Side-chain replacements in a minibinder against molybdenum cofactor biosynthesis protein B

Target, molybdenum cofactor biosynthesis protein B: MAHVHANTPFAPLGIAVLTVSDTRGFDEDGSGDLLSARLTEAGHALVERRIVPDDVYRIRAVVSKWVVRDDIQVVLVNGGTGFTLRDTTPEALAPLFDKAIDGYGELFRHLSFQSIGTSTVQSRAVAGLIDRTLVFAMPGSPKACATAWDGILAEQLDARTRPCNFVAMVLPQSVGCVSRQQEPSTSEALIETESDEEVDA

Starting binder, 84 residues: NKEQEYKRKAIKIELQKLFTKLFNEMERKHAANKSGDEKIAAEANREFLEGMVKAWDRYEKIIEKINAGSDKTVPELIAELEAD

Backbone model:
């Protein structure tokens, strides 16, 4: 009965946090602090945290360094997603994606719209898979980071989330989409329902 | 096609290993600069940028060859990426 409900255990991920800013240091990085706290409260491990300036090649270098490691499954990037001359995070990351996750940015802007209205079109949140590592970029404010984590990533980086989650893309033993592989079958459900009825009768 | 996709992915991961090496070398040079000499710091940053730009340019050209149907093997293409 219990295993028919896909009692998948929580699967901790190694997560790295990158803050893209010309001005923030670790003492002034509320967004990096928020992401670090949220991921550890959820049961994941903060593996490494860095701050780089709004520079295409520094962003690419740090993200690439983390992609080639086996102990980092997810990279969270905050900052550099607007439309100022310095904002370059989407341009740095998008050419590295094996698969772009367009739905992340779409959903981020949908959730953000509820708070800031049409200003959300100015938020170039992007995500993608690079080799076996997921990369999620979001605006640099603590509120934007909370929107991304609380509204999307807490659930999608949790192997227990149904019908689908992203953990299988980065941990080979995890099940990504239950509806394609393992929903409780009608016969399994019927067998268990009949057993419960017999016990009750 | 699947062969081209395999080649593109293989070259990209080798590029990322090269980026890691360039970044680590820049950091090592900064760590060795205990006095904070501005000329040494600027040289480390410039060498990093020059290496990254060169690697990216080569990567883009290799990807163009793959997309055009190059018959070179992955080891041959990696050699082009890493050539001095």
């Amino acid at each position: 009965m219990a295993h028919v409900h896909a009692n998948t255990p929580f699967a901790p991920l190694g997560i790295a946090v990158l803050t893209v800013s010309d001005t923030r240091g670790f003492d002034e990085d509320g967004s990096g602090d928020l992401l670090s706290a949220r991921l550890t409260e959820a049961g994941h491990a903060l593996v490494e945290r860095r701050i780089v300036p709004d520079d295409v090649y520094r962003i690419r270098a740090v993200v690439s360094k983390w992609v080639v490691r086996d102990d980092i499954q997810v990279v969270l990037v905050n900052g550099g997603t607007g439309f100022t001359l310095r904002d370059t995070t989407p341009e740095a990351l998008a050419p590295l994606f094996d698969k772009a996750i367009d739905g992340y940015g779409e959903l981020f802007r949908h959730l953000s719209f509820q708070s800031i209205g049409t200003s959300t079109v100015q938020s170039r949140a992007v995500a993608g898979l690079i080799d076996r590592t997921l990369v999620f970029a979001m605006p640099g404010s603590p509120k934007a980071c909370a929107t991304a984590w609380d509204g999307i990533l807490a659930e999608q980086l949790d192997a227990r989330t149904r019908p689908c989650n992203f953990v299988a893309m980065v941990l080979p033993q995890s099940v990504g989409c239950v509806s394609r592989q393992q929903e409780p079958s009608t016969s399994e459900a019927l067998i268990e329902t009949e057993s419960d009825e017999e016990v009750d009768a | 096609n699947k062969e081209q996709e395999y080649k593109r992915k293989a070259i990209k991961i080798e590029l990322q290993k090269l980026f890691t090496k360039l970044f680590n070398e820049m950091e090592r040079k900064h760590a060795a600069n205990k006095s904070g000499d501005e000329k040494i710091a600027a040289e480390a940053n410039r060498e990093f940028l020059e290496g990254m730009v060169k690697a990216w340019d080569r990567y883009e050209k290799i990807i163009e060859k793959i997309n055009a149907g190059s018959d070179k093997t992955v080891p041959e293409l990696i050699a082009e990426l890493e050539a001095d």

The site on the target included a helical stretch from Y57 to V68, with helical P95 and L96, strand residues R50, D98 and I130, and loop residues F97 and D131. The binder met it with helix 1 (positions 9 to 27) and helix 2 (positions 45 to 56). Every structure and change in binding described here was computed, not measured. Each mutant was compared with the template, the best design up to that point, and replacements always refer to the binder.

The first mutant combined K9H and K17L in helix 1, where K9 lay against target D98 and K17 grazed target V68. It ranked far worse, and no reliable complex was modelled. Losing a positive charge beside D98 may have mattered, but the two effects could not be separated.

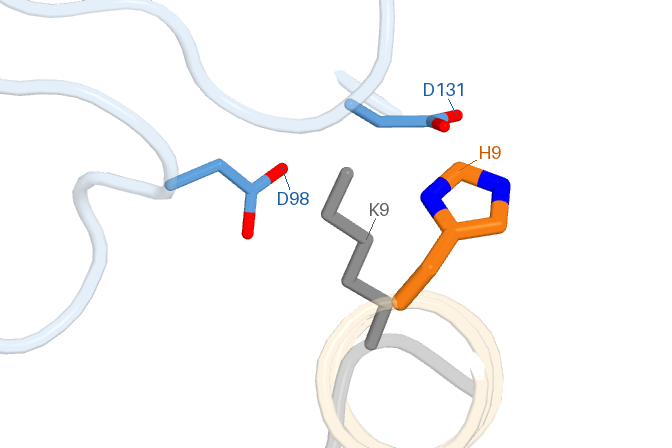
K9H near target D98 and D131, overlaid on the earlier pose, with the old side chain gray, the new one orange and target residues blue. Here and below, any dashes link polar atoms that lie close in one sampled model; the description keeps to bonds found in a majority of the models.

F23T was paired with N45Q. The F23 ring in helix 1 rested on target R50, A61, V62 and K65, while N45 in helix 2 hydrogen-bonded to target R58. The pair was predicted to be severely damaging, and its placement was uncertain. Threonine could hardly cover the ring's footprint, though the longer amide at 45 may also have contributed.

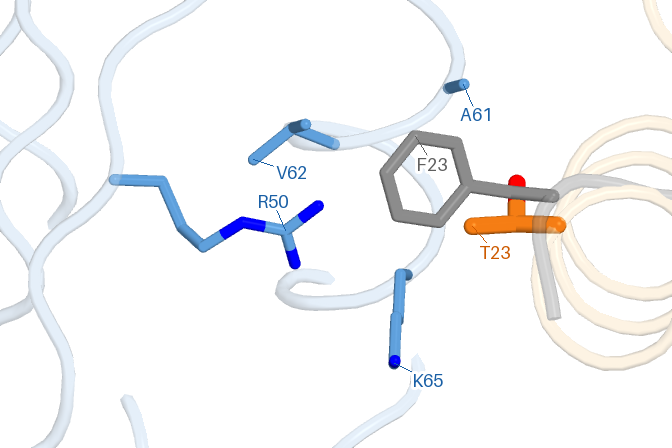
F23T with target R50, A61, V62 and K65.

F23L alone put a branched aliphatic group in place of that same ring. Predicted binding was far worse, with no dependable pose. Hydrophobicity alone was apparently insufficient here in the starting design.

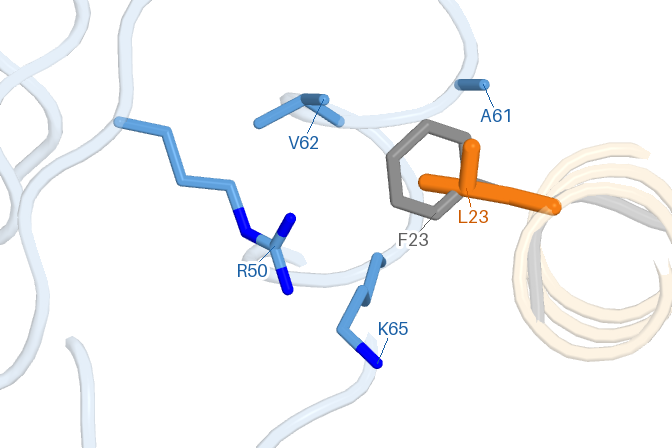
F23L overlaid on the earlier pose, with target R50, A61, V62 and K65.

Another mutant carried K9E, reversing the charge beside target D98, and F23M, exchanging the ring over target A61 and V62 for a flexible chain. It ranked far below the template and gave no trustworthy complex. Repulsion from D98 and lost ring packing were both plausible causes.

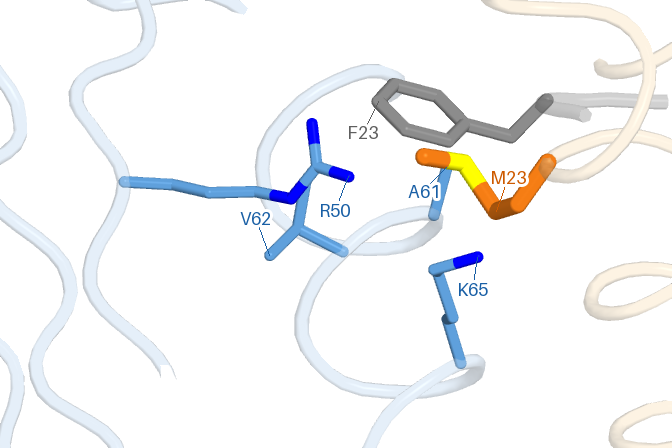
F23M overlaid on the earlier pose, with target R50, A61, V62 and K65.

F23M was then made by itself, leaving K9 against target D98. This was expected to hurt greatly, and the pose was again unresolved. Removing the ring sufficed for a large loss in this background, so the preceding mutant established nothing about K9E.

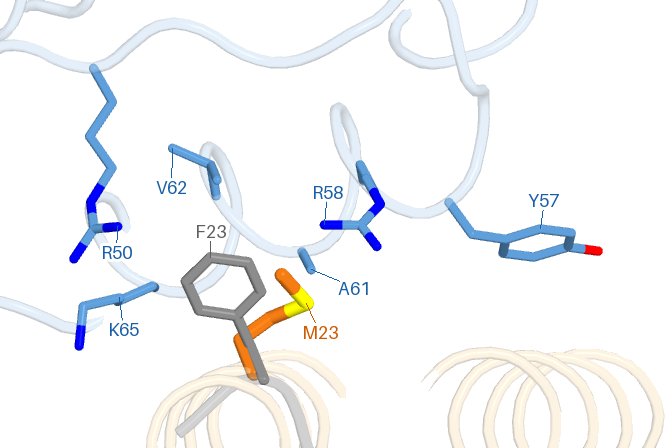
F23M overlaid on the earlier pose, with target R50, Y57, R58, A61, V62 and K65.

T20A shortened a helix 1 residue that leaned on target K65. The mutant was predicted to bind better and became the template. A20 kept the K65 contact, and binder K17 now settled against target V68. Alanine's small size and stronger helix preference may have allowed a closer fit.

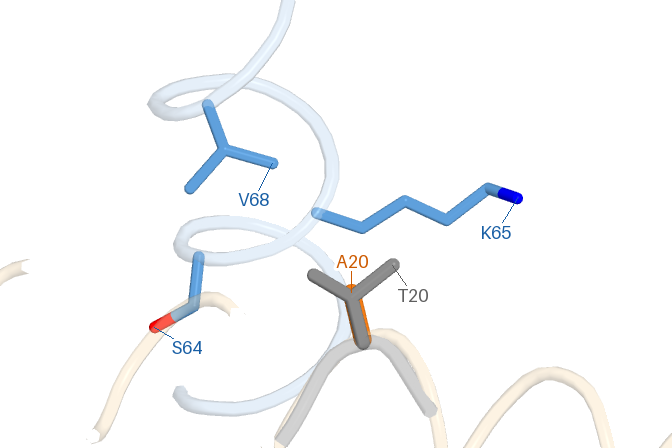
T20A with target S64, K65 and V68.

Q16L replaced a helix 1 glutamine that touched and hydrogen-bonded to target S64. It was predicted to be tolerated, with essentially no change, and the template stayed. L16 reached target S64, V67 and L96, while binder K17 left target V68. New nonpolar packing probably offset the lost interactions.

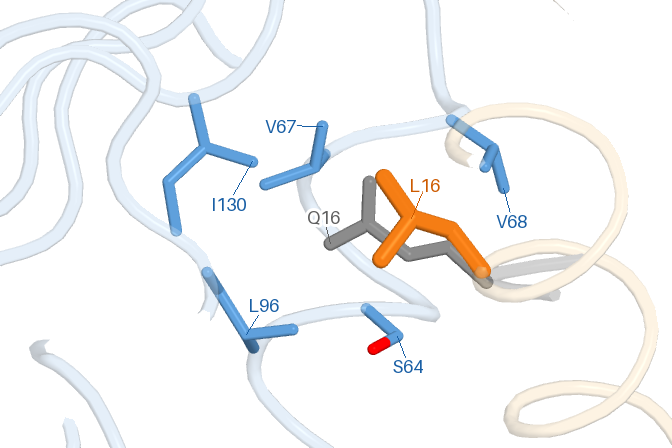
Q16L with target S64, V67, V68, L96 and I130.

Q16R exchanged the same partner of target S64 for a long, charged side chain. It ranked far worse. R16 touched target S64 and I130 without the hydrogen bond, and binder I13 and K17 lost their contacts with target D131 and V68, respectively. This largely nonpolar spot seemed to accept a neutral residue more readily than a bulky charge.

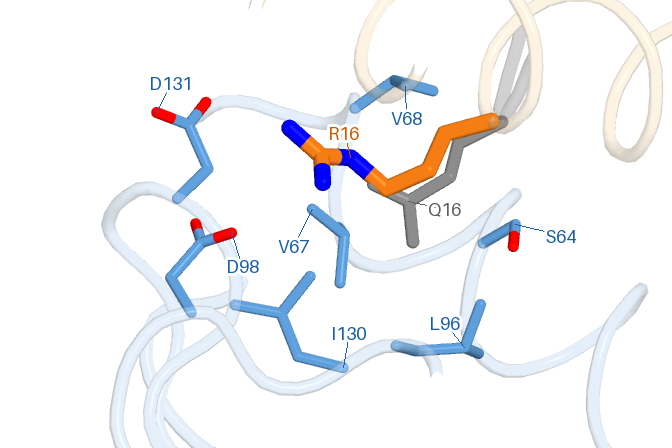
Q16R with target S64, V67, V68, L96, D98, I130 and D131.

K17Y placed an aromatic ring where the lysine met target V68. The replacement was predicted to be highly damaging, and no convincing pose emerged. A rigid ring may have fitted poorly, although the single original contact did not explain so large a loss.

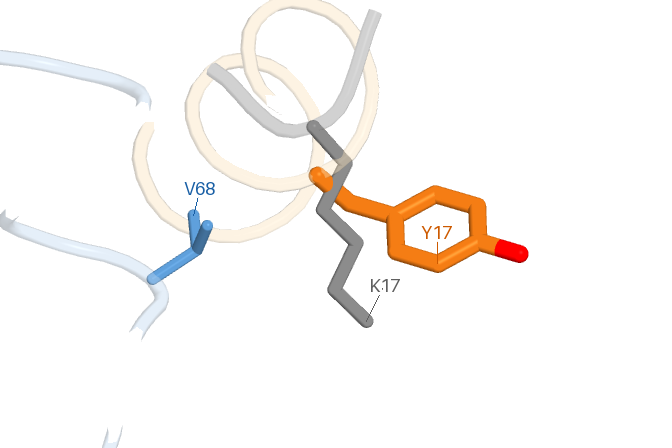
K17Y overlaid on the earlier pose, with target V68.

In helix 2, F48Y added a hydroxyl to a ring that sat against target Y57, R58 and A61. The mutant was predicted to bind far worse and could not be placed reliably. The hydroxyl may have lacked room or a hydrogen-bonding partner.

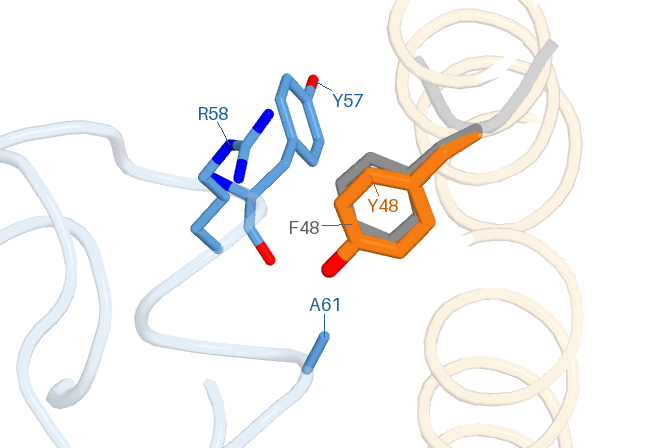
F48Y overlaid on the earlier pose, with target Y57, R58 and A61.

W56Q removed the helix 2 indole that covered target R60, P95 and L96. It ranked well below the template, by a large margin. Q56 hydrogen-bonded to target R60, and binder E27 gained a salt bridge to target K65. These polar gains apparently could not make up for the broad nonpolar surface lost.

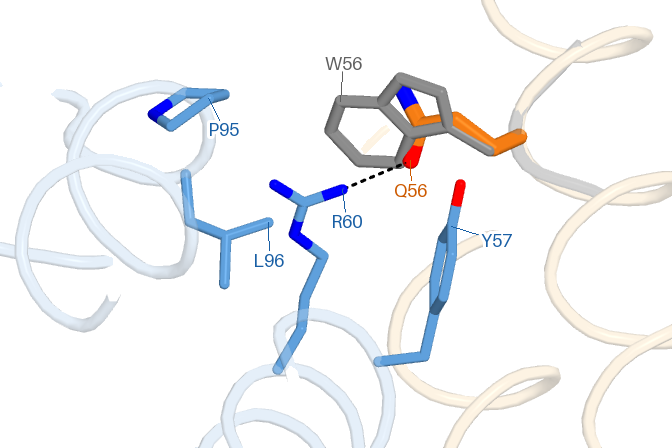
W56Q with target Y57, R60, P95 and L96.

A20D put a carboxylate where the alanine touched target K65. This was expected to hurt badly, and the model offered no credible pose. Despite the opposite charge nearby, aspartate probably suffered from being polar, larger and a poor helix former, consistent with alanine's earlier advantage over threonine.

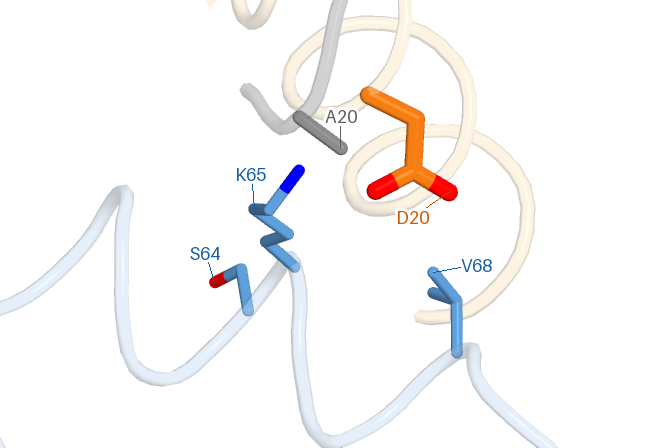
A20D overlaid on the earlier pose, with target S64, K65 and V68.

I13K and Q16L were combined in helix 1, where I13 touched target V68 and D131 and Q16 hydrogen-bonded to target S64. The pair was predicted to be advantageous, and both were carried forward. K13 formed a salt bridge with target D131, and L16 nestled against target S64, L96 and I130. Binder K12 gained a hydrogen bond to the backbone of target F97, while binder K17 lost target V68. Since Q16L alone had been neutral on the same template, the gain probably came from the lysine, either by itself or together with the leucine.

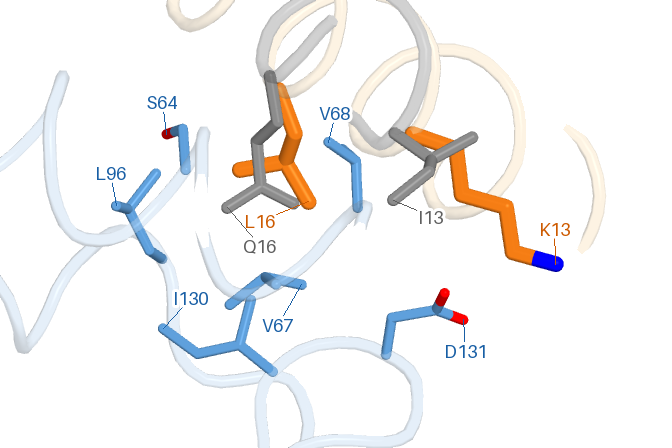
Q16L and I13K with target S64, V67, V68, L96, I130 and D131.

F23M was revisited on this template, where the ring still spanned target R50, A61, V62 and K65. The mutant ranked about level and was not adopted. M23 retained only target A61 and V62, and binder E27 picked up a salt bridge to target K65. The same replacement had been far worse in the starting design, so the accumulated changes may have made the interface less dependent on the ring.

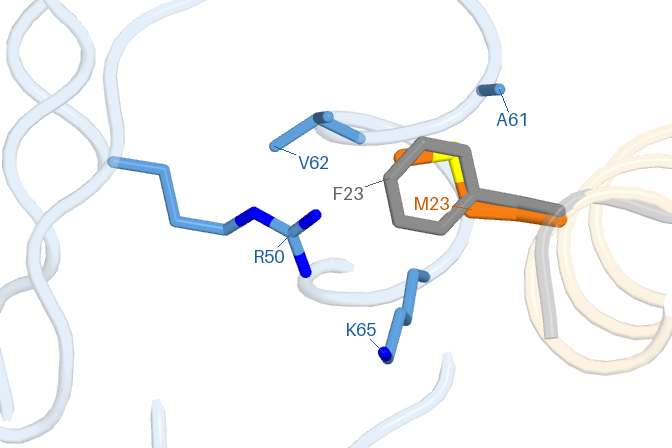
F23M with target R50, A61, V62 and K65.

N45E replaced the helix 2 amide that hydrogen-bonded to target R58. It was expected to help and entered the template. E45 formed a salt bridge with R58, although binder F48 lost touch with target Y57. A charged partner probably suited the arginine better than a neutral one.

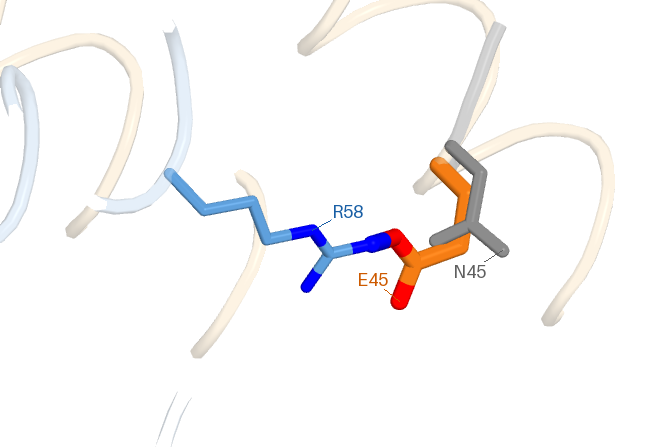
N45E with target R58.

F19Y and F48L altered two rings together, F19 in helix 1 against target R60 and S64, and F48 in helix 2 against target R58 and A61. Predicted binding was worse. Y19 kept both contacts, but L48 only brushed R58, and binder W56 lost target Y57. Thinner packing at 48 was a plausible cause, but neither replacement was tested alone.

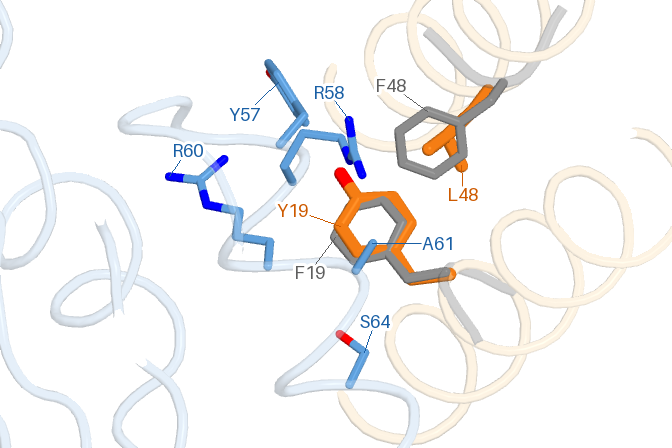
F19Y and F48L with target Y57, R58, R60, A61 and S64.

E45L swapped the salt-bridge partner of target R58 for a nonpolar side chain. The mutant ranked worse. L45 made only glancing contact with R58, and binder L49 came away from target Y57. This supported the inference that the negative charge had been useful.

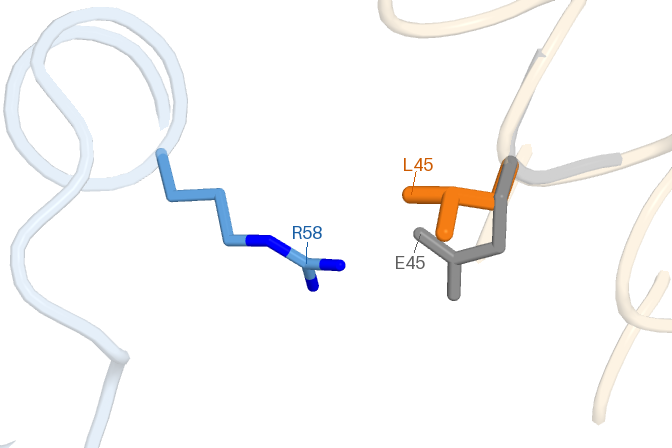
E45L with target R58.

The best design overall carried I13K, Q16L, T20A and N45E. It ranked far better than the start, and its interface was modelled with confidence.

Final binder: NKEQEYKRKAIKKELLKLFAKLFNEMERKHAANKSGDEKIAAEAEREFLEGMVKAWDRYEKIIEKINAGSDKTVPELIAELEAD

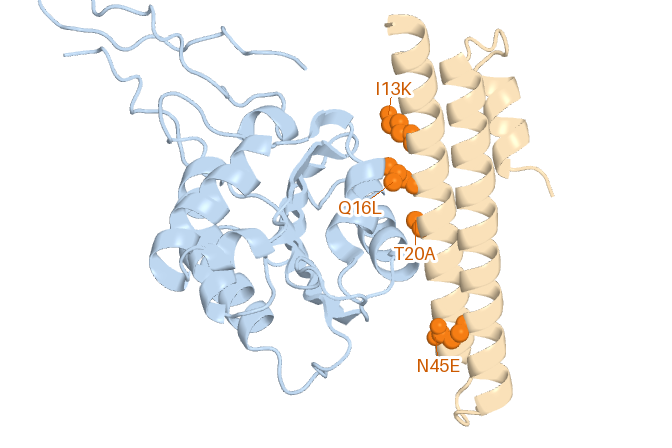
The whole final complex, with the target pale blue, the binder pale orange and the side chains that differ from the start as orange spheres.

For this target, the predictions favored a nonpolar, aromatic-rich center with matched charges around it. The strongest cases for keeping a ring were binder W56, over target Y57, R60, P95 and L96, and binder F48, against target R58 and A61. Phenylalanine was the safest choice at 23, with methionine tolerated only in the improved background. Position 20 favored a small alanine beside target K65, and position 16 accepted leucine or glutamine. The favored charges were lysine at 13 for target D131 and glutamate at 45 for target R58. Binder K12 paired with target D98, E27 with target R50, and L49, M52 and V53 covered target Y57, though none of these was varied. The predictions argued against arginine at 16, tyrosine at 17 or 48, aspartate at 20, leucine at 23 or 45, and glutamine at 56.